# Side-chain replacements in a nanobody against a gp53-like protein

Target, a gp53-like domain-containing protein from Enterobacter roggenkampii: MSKFNAGTLSAFKLPTGHIVQFDSGSTSTGTGGGGFTKSYPTPFPNSCLVLLGIVYNSLGIRVSVTANTSDRTAANLNFVDQNGNGLAGILVGYLAIGY

Starting nanobody (VHH): EVQLQASGGGLVQAGGSLRLSCAASGSISDQNIMAWYRQSPGKERELVAKSNSYYSYYADSVKGRFTISNDAAKNTVDLQMNSLKPEDTAVYYCNAELYPKVGPGIVVDDVWGQGTQVTVSS

Here is the predicted structure of the unmutated complex.
Amino acid sequence: MSKFNAGTLSAFKLPTGHIVQFDSGSTSTGTGGGGFTKSYPTPFPNSCLVLLGIVYNSLGIRVSVTANTSDRTAANLNFVDQNGNGLAGILVGYLAIGY
Amino acid sequence: EVQLQASGGGLVQAGGSLRLSCAASGSISDQNIMAWYRQSPGKERELVAKSNSYYSYYADSVKGRFTISNDAAKNTVDLQMNSLKPEDTAVYYCNAELYPKVGPGIVVDDVWGQGTQVTVSS
């Protein structure tokens, strides 16, 4: 059984030339909290088109996710609760598609 | 390796309080989820409460009566149980969800402690 690890397993190219990338980690625990930035396994040569975030361990908290696709080299997302407070120190992941 | 030790159970009258404590003997990060489950005779084990260092979640049956709290310095997670009812009678188990690998996916590993009996007399 293959396991999750080894970076290159999280980026692959579609027949259309699009690149699909995913990774996981934790949100910032600093003031404000809830920010997530992580370098893509491979920078998009042209553009990130879609960037989706998920939460693995919200512990029953409703989560709003915003994503910024303007950085070809890193995923940038922000995770906040139903009151707009940053969700610090939670495990999250992303799925990005671009070219 | 992480091992868990639960303590603080006992016999208490309805309306009373108890505080359970779960001590970890290994490394626990602030993202690990610590939880309390309980099992009554003839019933399946059920979640009571769970938390990480930032957030907590409670089963509806215990909301407002039970409080889970983490003490990272002592490497413990406690369950303060107030306004106890006879239906809270159960063996209570401590659980830790560990994340030995994070990225690109998540690997989850569970650790369970031995149970501690709570008995609430009517």

The site comprised target strands (Phe22 to Ser26, Lys38, Gly89 to Val92) and nearby loops, including Ser10, Thr29, Tyr56 to Ile61, Leu87 and Ala88. The nanobody faced it with its three binding loops, CDR1, CDR2 and CDR3. Numbering is sequential along each chain.

Nothing was measured experimentally; all structures and binding effects were computed. Each candidate was compared with the parent sequence, the best design up to that point.

## 1. Tyr55His

In CDR2, Tyr55 lay against target Leu59, Ile61, Leu87 and Ile90 and hydrogen-bonded to the backbone of Gly86 and Ala88. The candidate was predicted to perform on par with the parent sequence, which was retained.

Histidine kept target Leu59, Leu87 and the Ala88 bond. New contacts from binder Gln31 and Tyr99 to target Asn57 may have offset the smaller ring's losses.

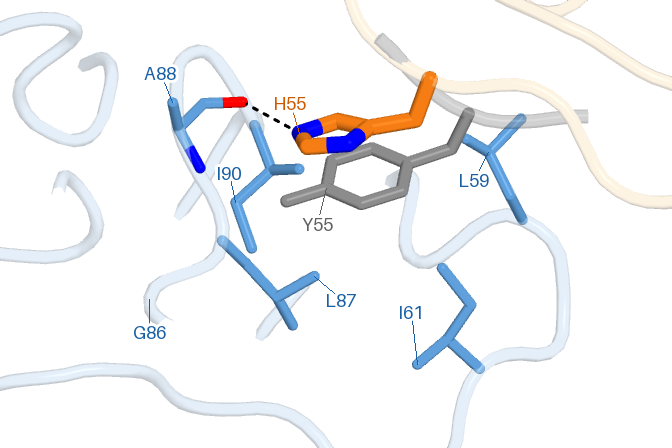
Tyr55His, with the old side chain gray, the new one orange, and target residues including Leu59, Ile61 and Leu87 blue. Each close-up shows one of several predicted models, with close polar atoms joined by dashes; some don't hold up in repeat predictions, and the text doesn't count them.

## 2. Ser51Leu and Pro104Ile

Ser51 in CDR2 only grazed target Leu59, while Pro104 in CDR3 met target Ser10, Phe22 and Asp23 and made backbone hydrogen bonds with Ser24. One would expect this candidate to bind more weakly than the parent sequence.

No reliable pose emerged. Proline's rigidity may have held the backbone against the target strand, although either replacement could have been responsible.

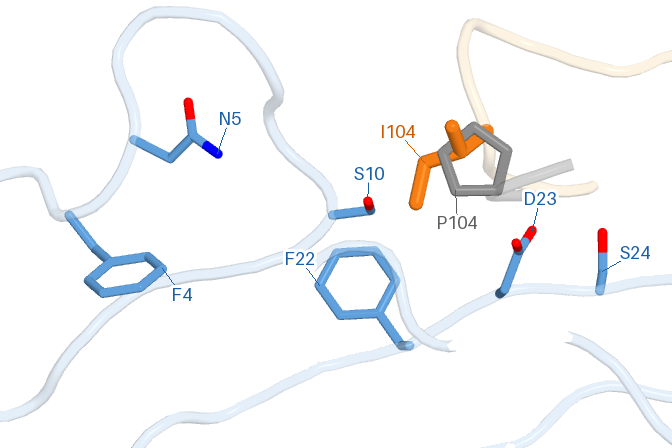
Pro104Ile near target Ser10, Phe22, Asp23 and Ser24.

## 3. Tyr57Ala and Tyr99Ser

Binder Tyr57 in CDR2 covered target Leu59 and Gly60, and Tyr99 in CDR3 rested on target Leu91. According to the prediction, the candidate bound far worse than the parent sequence.

Its position on the target was uncertain. Removing both rings probably left too little surface against the leucines.

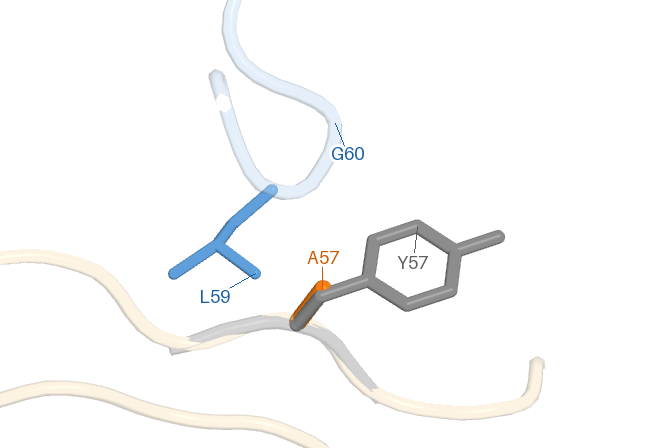
Tyr57Ala, laid onto the parent's pose, beside target Leu59 and Gly60.

## 4. Gln31Glu and Tyr57Arg

Gln31 in CDR1 hydrogen-bonded to target Ser26, and binder Tyr57 lay over target Leu59 and Gly60. The candidate performed better in the prediction and became the parent sequence.

Glu31 kept the Ser26 bond, pressed against target Ser26 and Leu91, and bonded through its backbone to target Asn57. Arg57 still touched target Leu59 while bonding to the backbone of Leu59 and Gly60. Arginine's hydrocarbon stem and hydrogen-donating tip plausibly suited that loop, but the two replacements were not separated.

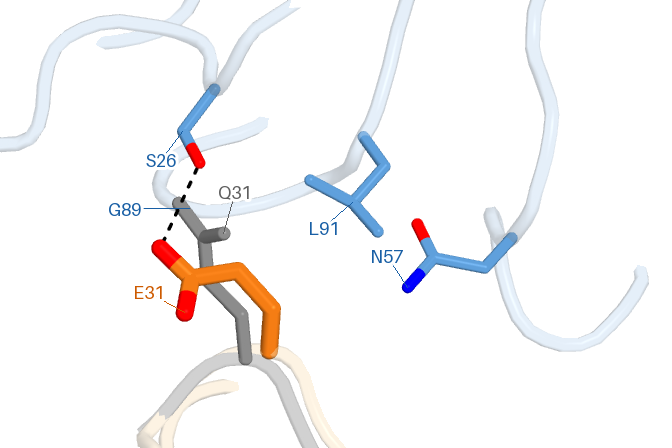
Gln31Glu among target Ser26, Asn57, Gly89 and Leu91.

## 5. Val102Thr and Gly103Gln

In CDR3, Val102 touched target Leu91, and the Gly103 backbone hydrogen-bonded to target Ser24. One would expect far weaker binding from this candidate than from the parent sequence.

The complex could not be modelled with confidence. Threonine may have spoiled a nonpolar contact, or glutamine may have hindered a turn that glycine allowed.

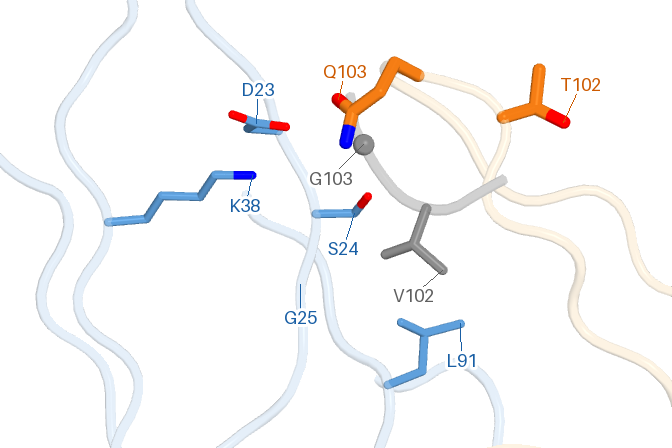
Val102Thr and Gly103Gln near target Asp23, Ser24 and Leu91.

## 6. Arg57Gly and Ile106Val

Binder Arg57 engaged target Leu59 and Gly60, while Ile106 in CDR3 leaned on target Tyr56. The prediction had this candidate binding far worse than the parent sequence.

No dependable pose was found. Both replacements removed side-chain bulk, which probably loosened CDR2, CDR3 or both.

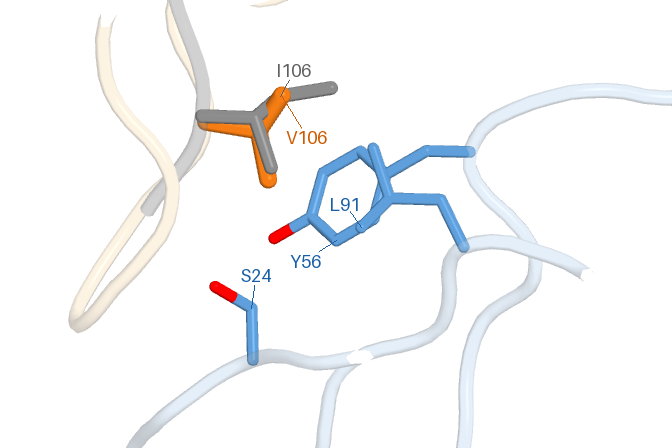
Ile106Val near target Ser24, Tyr56 and Leu91.

## 7. Tyr55Asp

Binder Tyr55 now contacted target Ile61 and Leu87 and bonded to the backbone of Gly86 and Ala88. Against the target, the candidate was predicted to perform worse than the parent sequence.

Aspartate only brushed target Leu59 and Ile61, and the pose shifted. A short, charged side chain was probably a poor substitute for a ring in this hydrophobic patch.

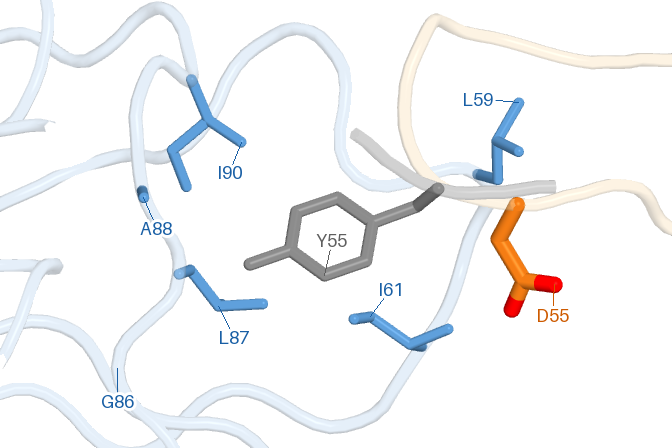
Tyr55Asp beside target Leu59, Ile61, Leu87 and Ala88.

## 8. Arg57Pro

Binder Arg57 touched target Leu59 and hydrogen-bonded to the backbone there and at Gly60. One would expect the proline candidate to bind more weakly than the parent sequence.

Proline preserved the nonpolar contact but could not donate hydrogen bonds. That loss, or its constraint on the CDR2 backbone, may explain the decline.

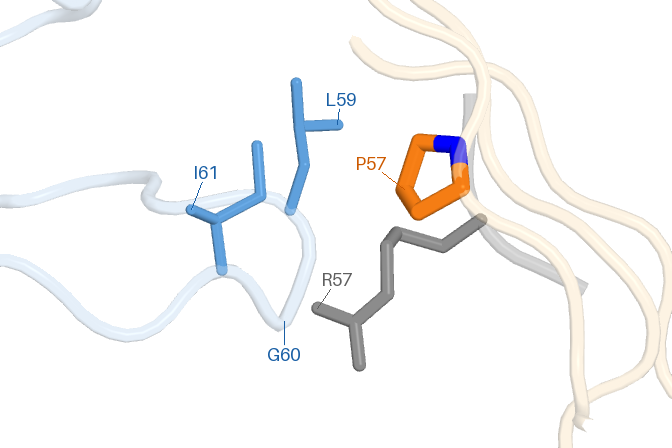
Arg57Pro beside target Leu59, Gly60 and Ile61.

## 9. Asn52Tyr

Asn52 in CDR2 sat against target Leu59. According to the prediction, the candidate bound far worse than the parent sequence.

It had no trustworthy pose from which to read contacts. As a single replacement, it suggested that this position lacked room for a large ring.

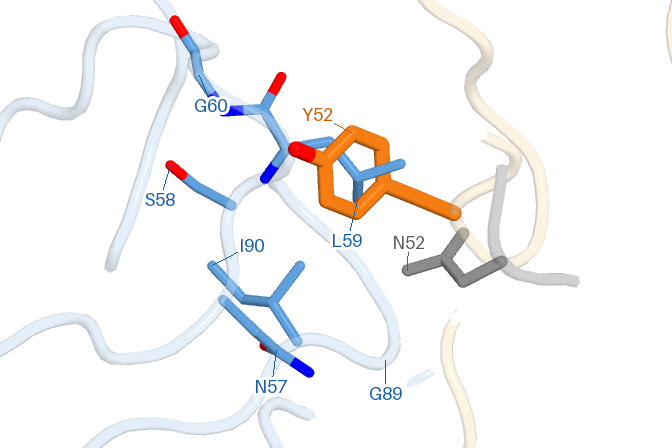
Asn52Tyr, laid onto the parent's pose, near target Asn57, Leu59 and Gly89.

## 10. Tyr54Gly and Arg57Pro

Tyr54 in CDR2 covered target Thr29, Ala88 and Gly89, and binder Arg57 held target Leu59 and Gly60. The candidate's predicted performance fell far below that of the parent sequence.

Its placement was unresolved. Proline alone had cost less, so losing the Tyr54 ring probably added to the damage.

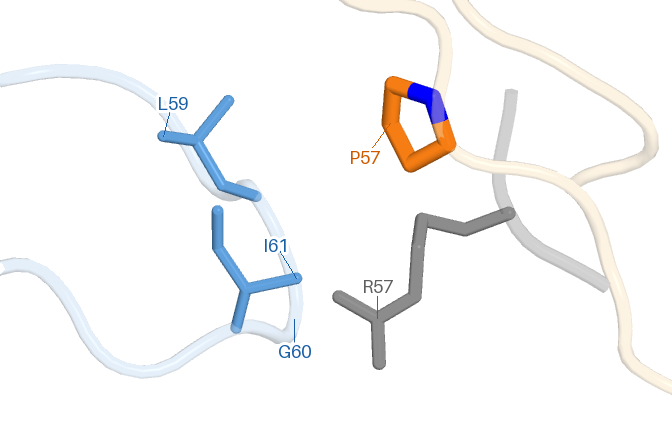
Arg57Pro next to target Leu59, Gly60 and Ile61.

## 11. Tyr54Gln and Gly105Phe

Binder Tyr54 lay on target Thr29, Ala88 and Gly89, while the backbone of Gly105 in CDR3 bonded to target Ser24. One would expect this candidate to bind about as tightly as the parent sequence, which stayed in place.

Gln54 traded ring contacts for a hydrogen bond to the target Ala88 backbone. Phe105 gave up the Ser24 bond but reached target Phe22, and binder Lys101 formed a salt bridge with target Asp23. Gains and losses may have cancelled.

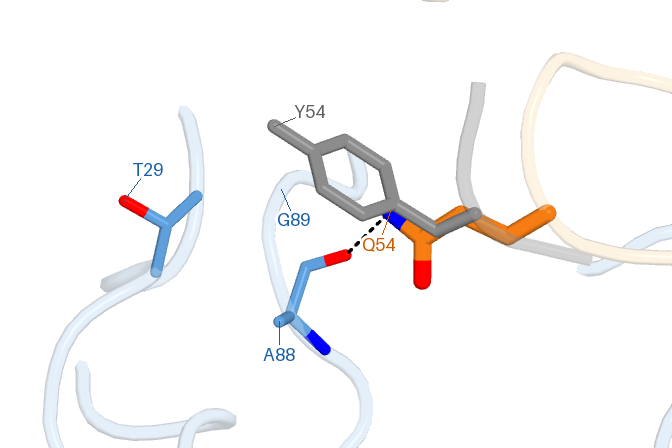
Tyr54Gln near target Thr29, Ala88 and Gly89.

## 12. Tyr55His

This replacement recurred, now alongside Glu31 and Arg57. Binder Tyr55 touched target Ile61 and Leu87 and bonded to the backbone of Gly86 and Ala88. The candidate was predicted to bind better and became the parent sequence.

Histidine kept all but the Gly86 bond, while binder Asn52 exchanged its contact with target Leu59 for a bond to the Gly89 backbone. The smaller ring may have let CDR2 settle differently. Its earlier neutral result suggested that the benefit depended on the surrounding sequence.

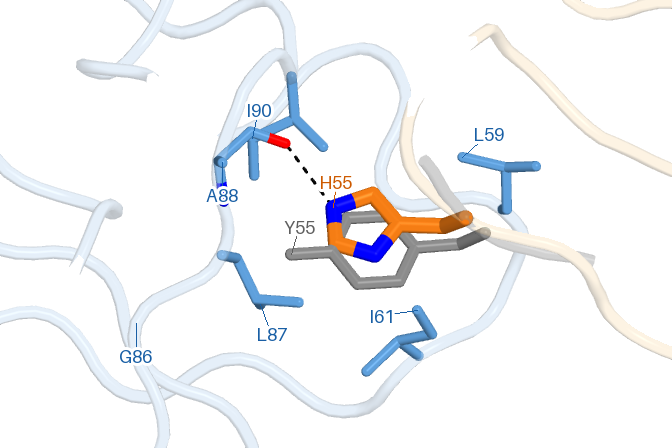
Tyr55His among target Ile61, Gly86, Leu87 and Ala88.

## 13. Tyr99Ala and Gly103Ser

Binder Tyr99 contacted target Leu91 and hydrogen-bonded to Asn57, and the Gly103 backbone bonded to target Ser24. Against the target, this candidate performed worse in the prediction than the parent sequence.

Ala99 scarcely reached target Leu91, and Ser103 merely skimmed target Ala6 and Gly7. Binder Val102 also lost its contact with target Leu91. The missing ring, the lost hydrogen bonds or both probably weakened CDR3's hold.

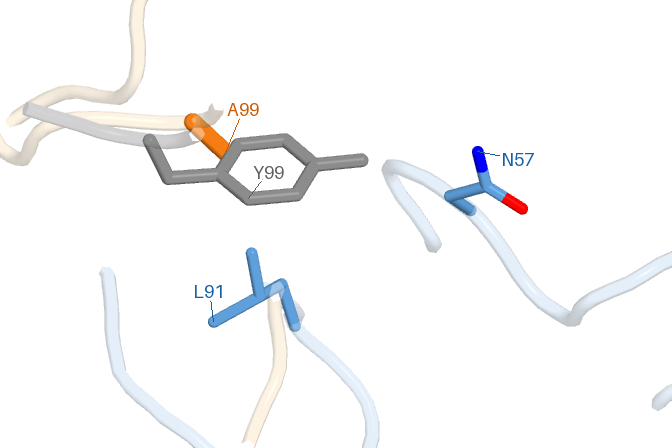
Tyr99Ala beside target Asn57 and Leu91.

## 14. Gly105Leu and Ile106Trp

The binder's Gly105 backbone bonded to target Ser24, and Ile106 touched target Ser24 and Tyr56. One would expect this candidate to bind more tightly, and it became the parent sequence.

Leu105 lost that bond but lay against target Phe22 and Asp23. Trp106 spanned target Ser24, Gly25, Tyr56 and Leu91 and hydrogen-bonded to the backbone of Gly25 and Val92. Together they probably filled the strand surface more fully, outweighing binder Lys101's new proximity to the like-charged target Lys38.

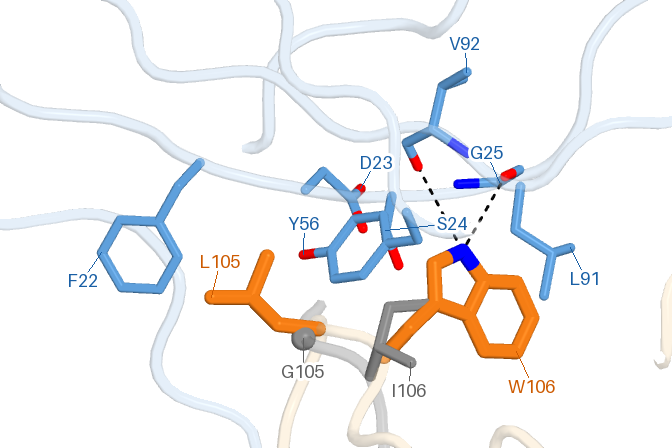
Gly105Leu and Ile106Trp against target Phe22 to Gly25, Tyr56, Leu91 and Val92.

## 15. Trp106Val

Binder Trp106 bridged target Ser24, Gly25, Tyr56, Leu91 and Val92. According to the prediction, the candidate bound far worse than the parent sequence.

Valine reached only target Tyr56 and Leu91, and the bonds to the target backbone disappeared. This single replacement suggested that tryptophan's breadth and hydrogen bonding mattered beyond simple hydrophobicity.

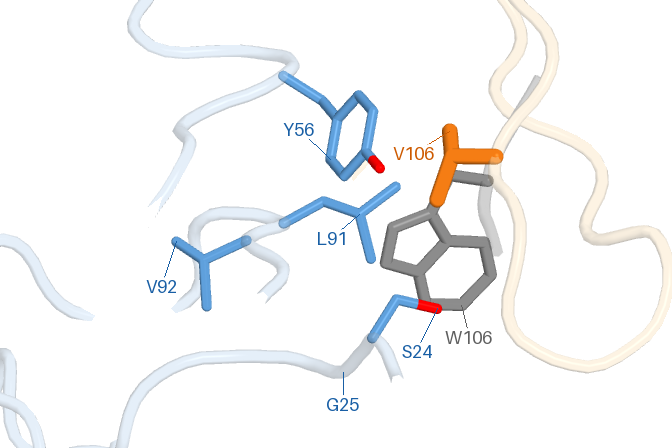
Trp106Val near target Ser24, Gly25, Tyr56, Leu91 and Val92.

## 16. Tyr54Lys and Arg57Leu

Binder Tyr54 rested on target Thr29 and Gly89, and Arg57 by now only lay against target Leu59. The candidate was predicted to perform far worse than the parent sequence.

No convincing pose emerged. Lysine may have fitted poorly on that uncharged surface, but the known contacts did not reveal which replacement was responsible.

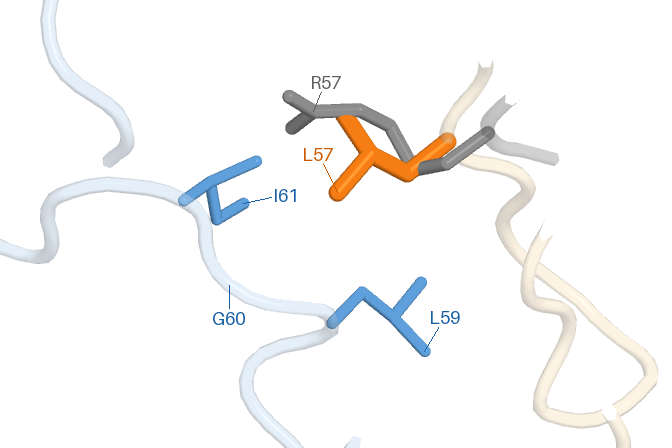
Arg57Leu beside target Leu59, Gly60 and Ile61.

## What the predictions favored

Candidate 14 was the best overall, carrying Gln31Glu, Tyr55His, Tyr57Arg, Gly105Leu and Ile106Trp. It was predicted to bind far better than the starting nanobody, with a confidently modelled interface.

Final sequence: EVQLQASGGGLVQAGGSLRLSCAASGSISDENIMAWYRQSPGKERELVAKSNSYHSRYADSVKGRFTISNDAAKNTVDLQMNSLKPEDTAVYYCNAELYPKVGPLWVVDDVWGQGTQVTVSS

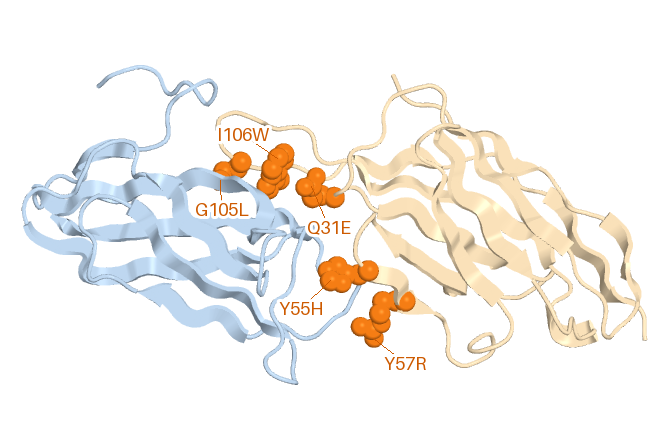
The final complex, with the target pale blue, the binder pale orange and the replaced side chains as orange spheres.

In CDR3, the predictions favored tryptophan at binder position 106, between target Gly25, Tyr56 and Leu91. The best design supported it with hydrophobic Leu105 against target Phe22, the Pro104 backbone bonded to target Ser24, and the Tyr99 ring across target Asn57 and Leu91.

In CDR2, they favored a compact polar residue at 52, a hydrogen-bonding ring at 55, and arginine at 57 along target Leu59. Position 54 kept tyrosine, though glutamine was tolerated in one pairing. In CDR1, Glu31 met target Ser26 and Leu91, but its benefit was never isolated.

The clearest things to avoid were tyrosine at binder position 52, aspartate at 55, proline at 57 and valine at 106. Shrinking Tyr99 or replacing Gly103 or Pro104 was also disfavored, although only paired replacements tested those positions.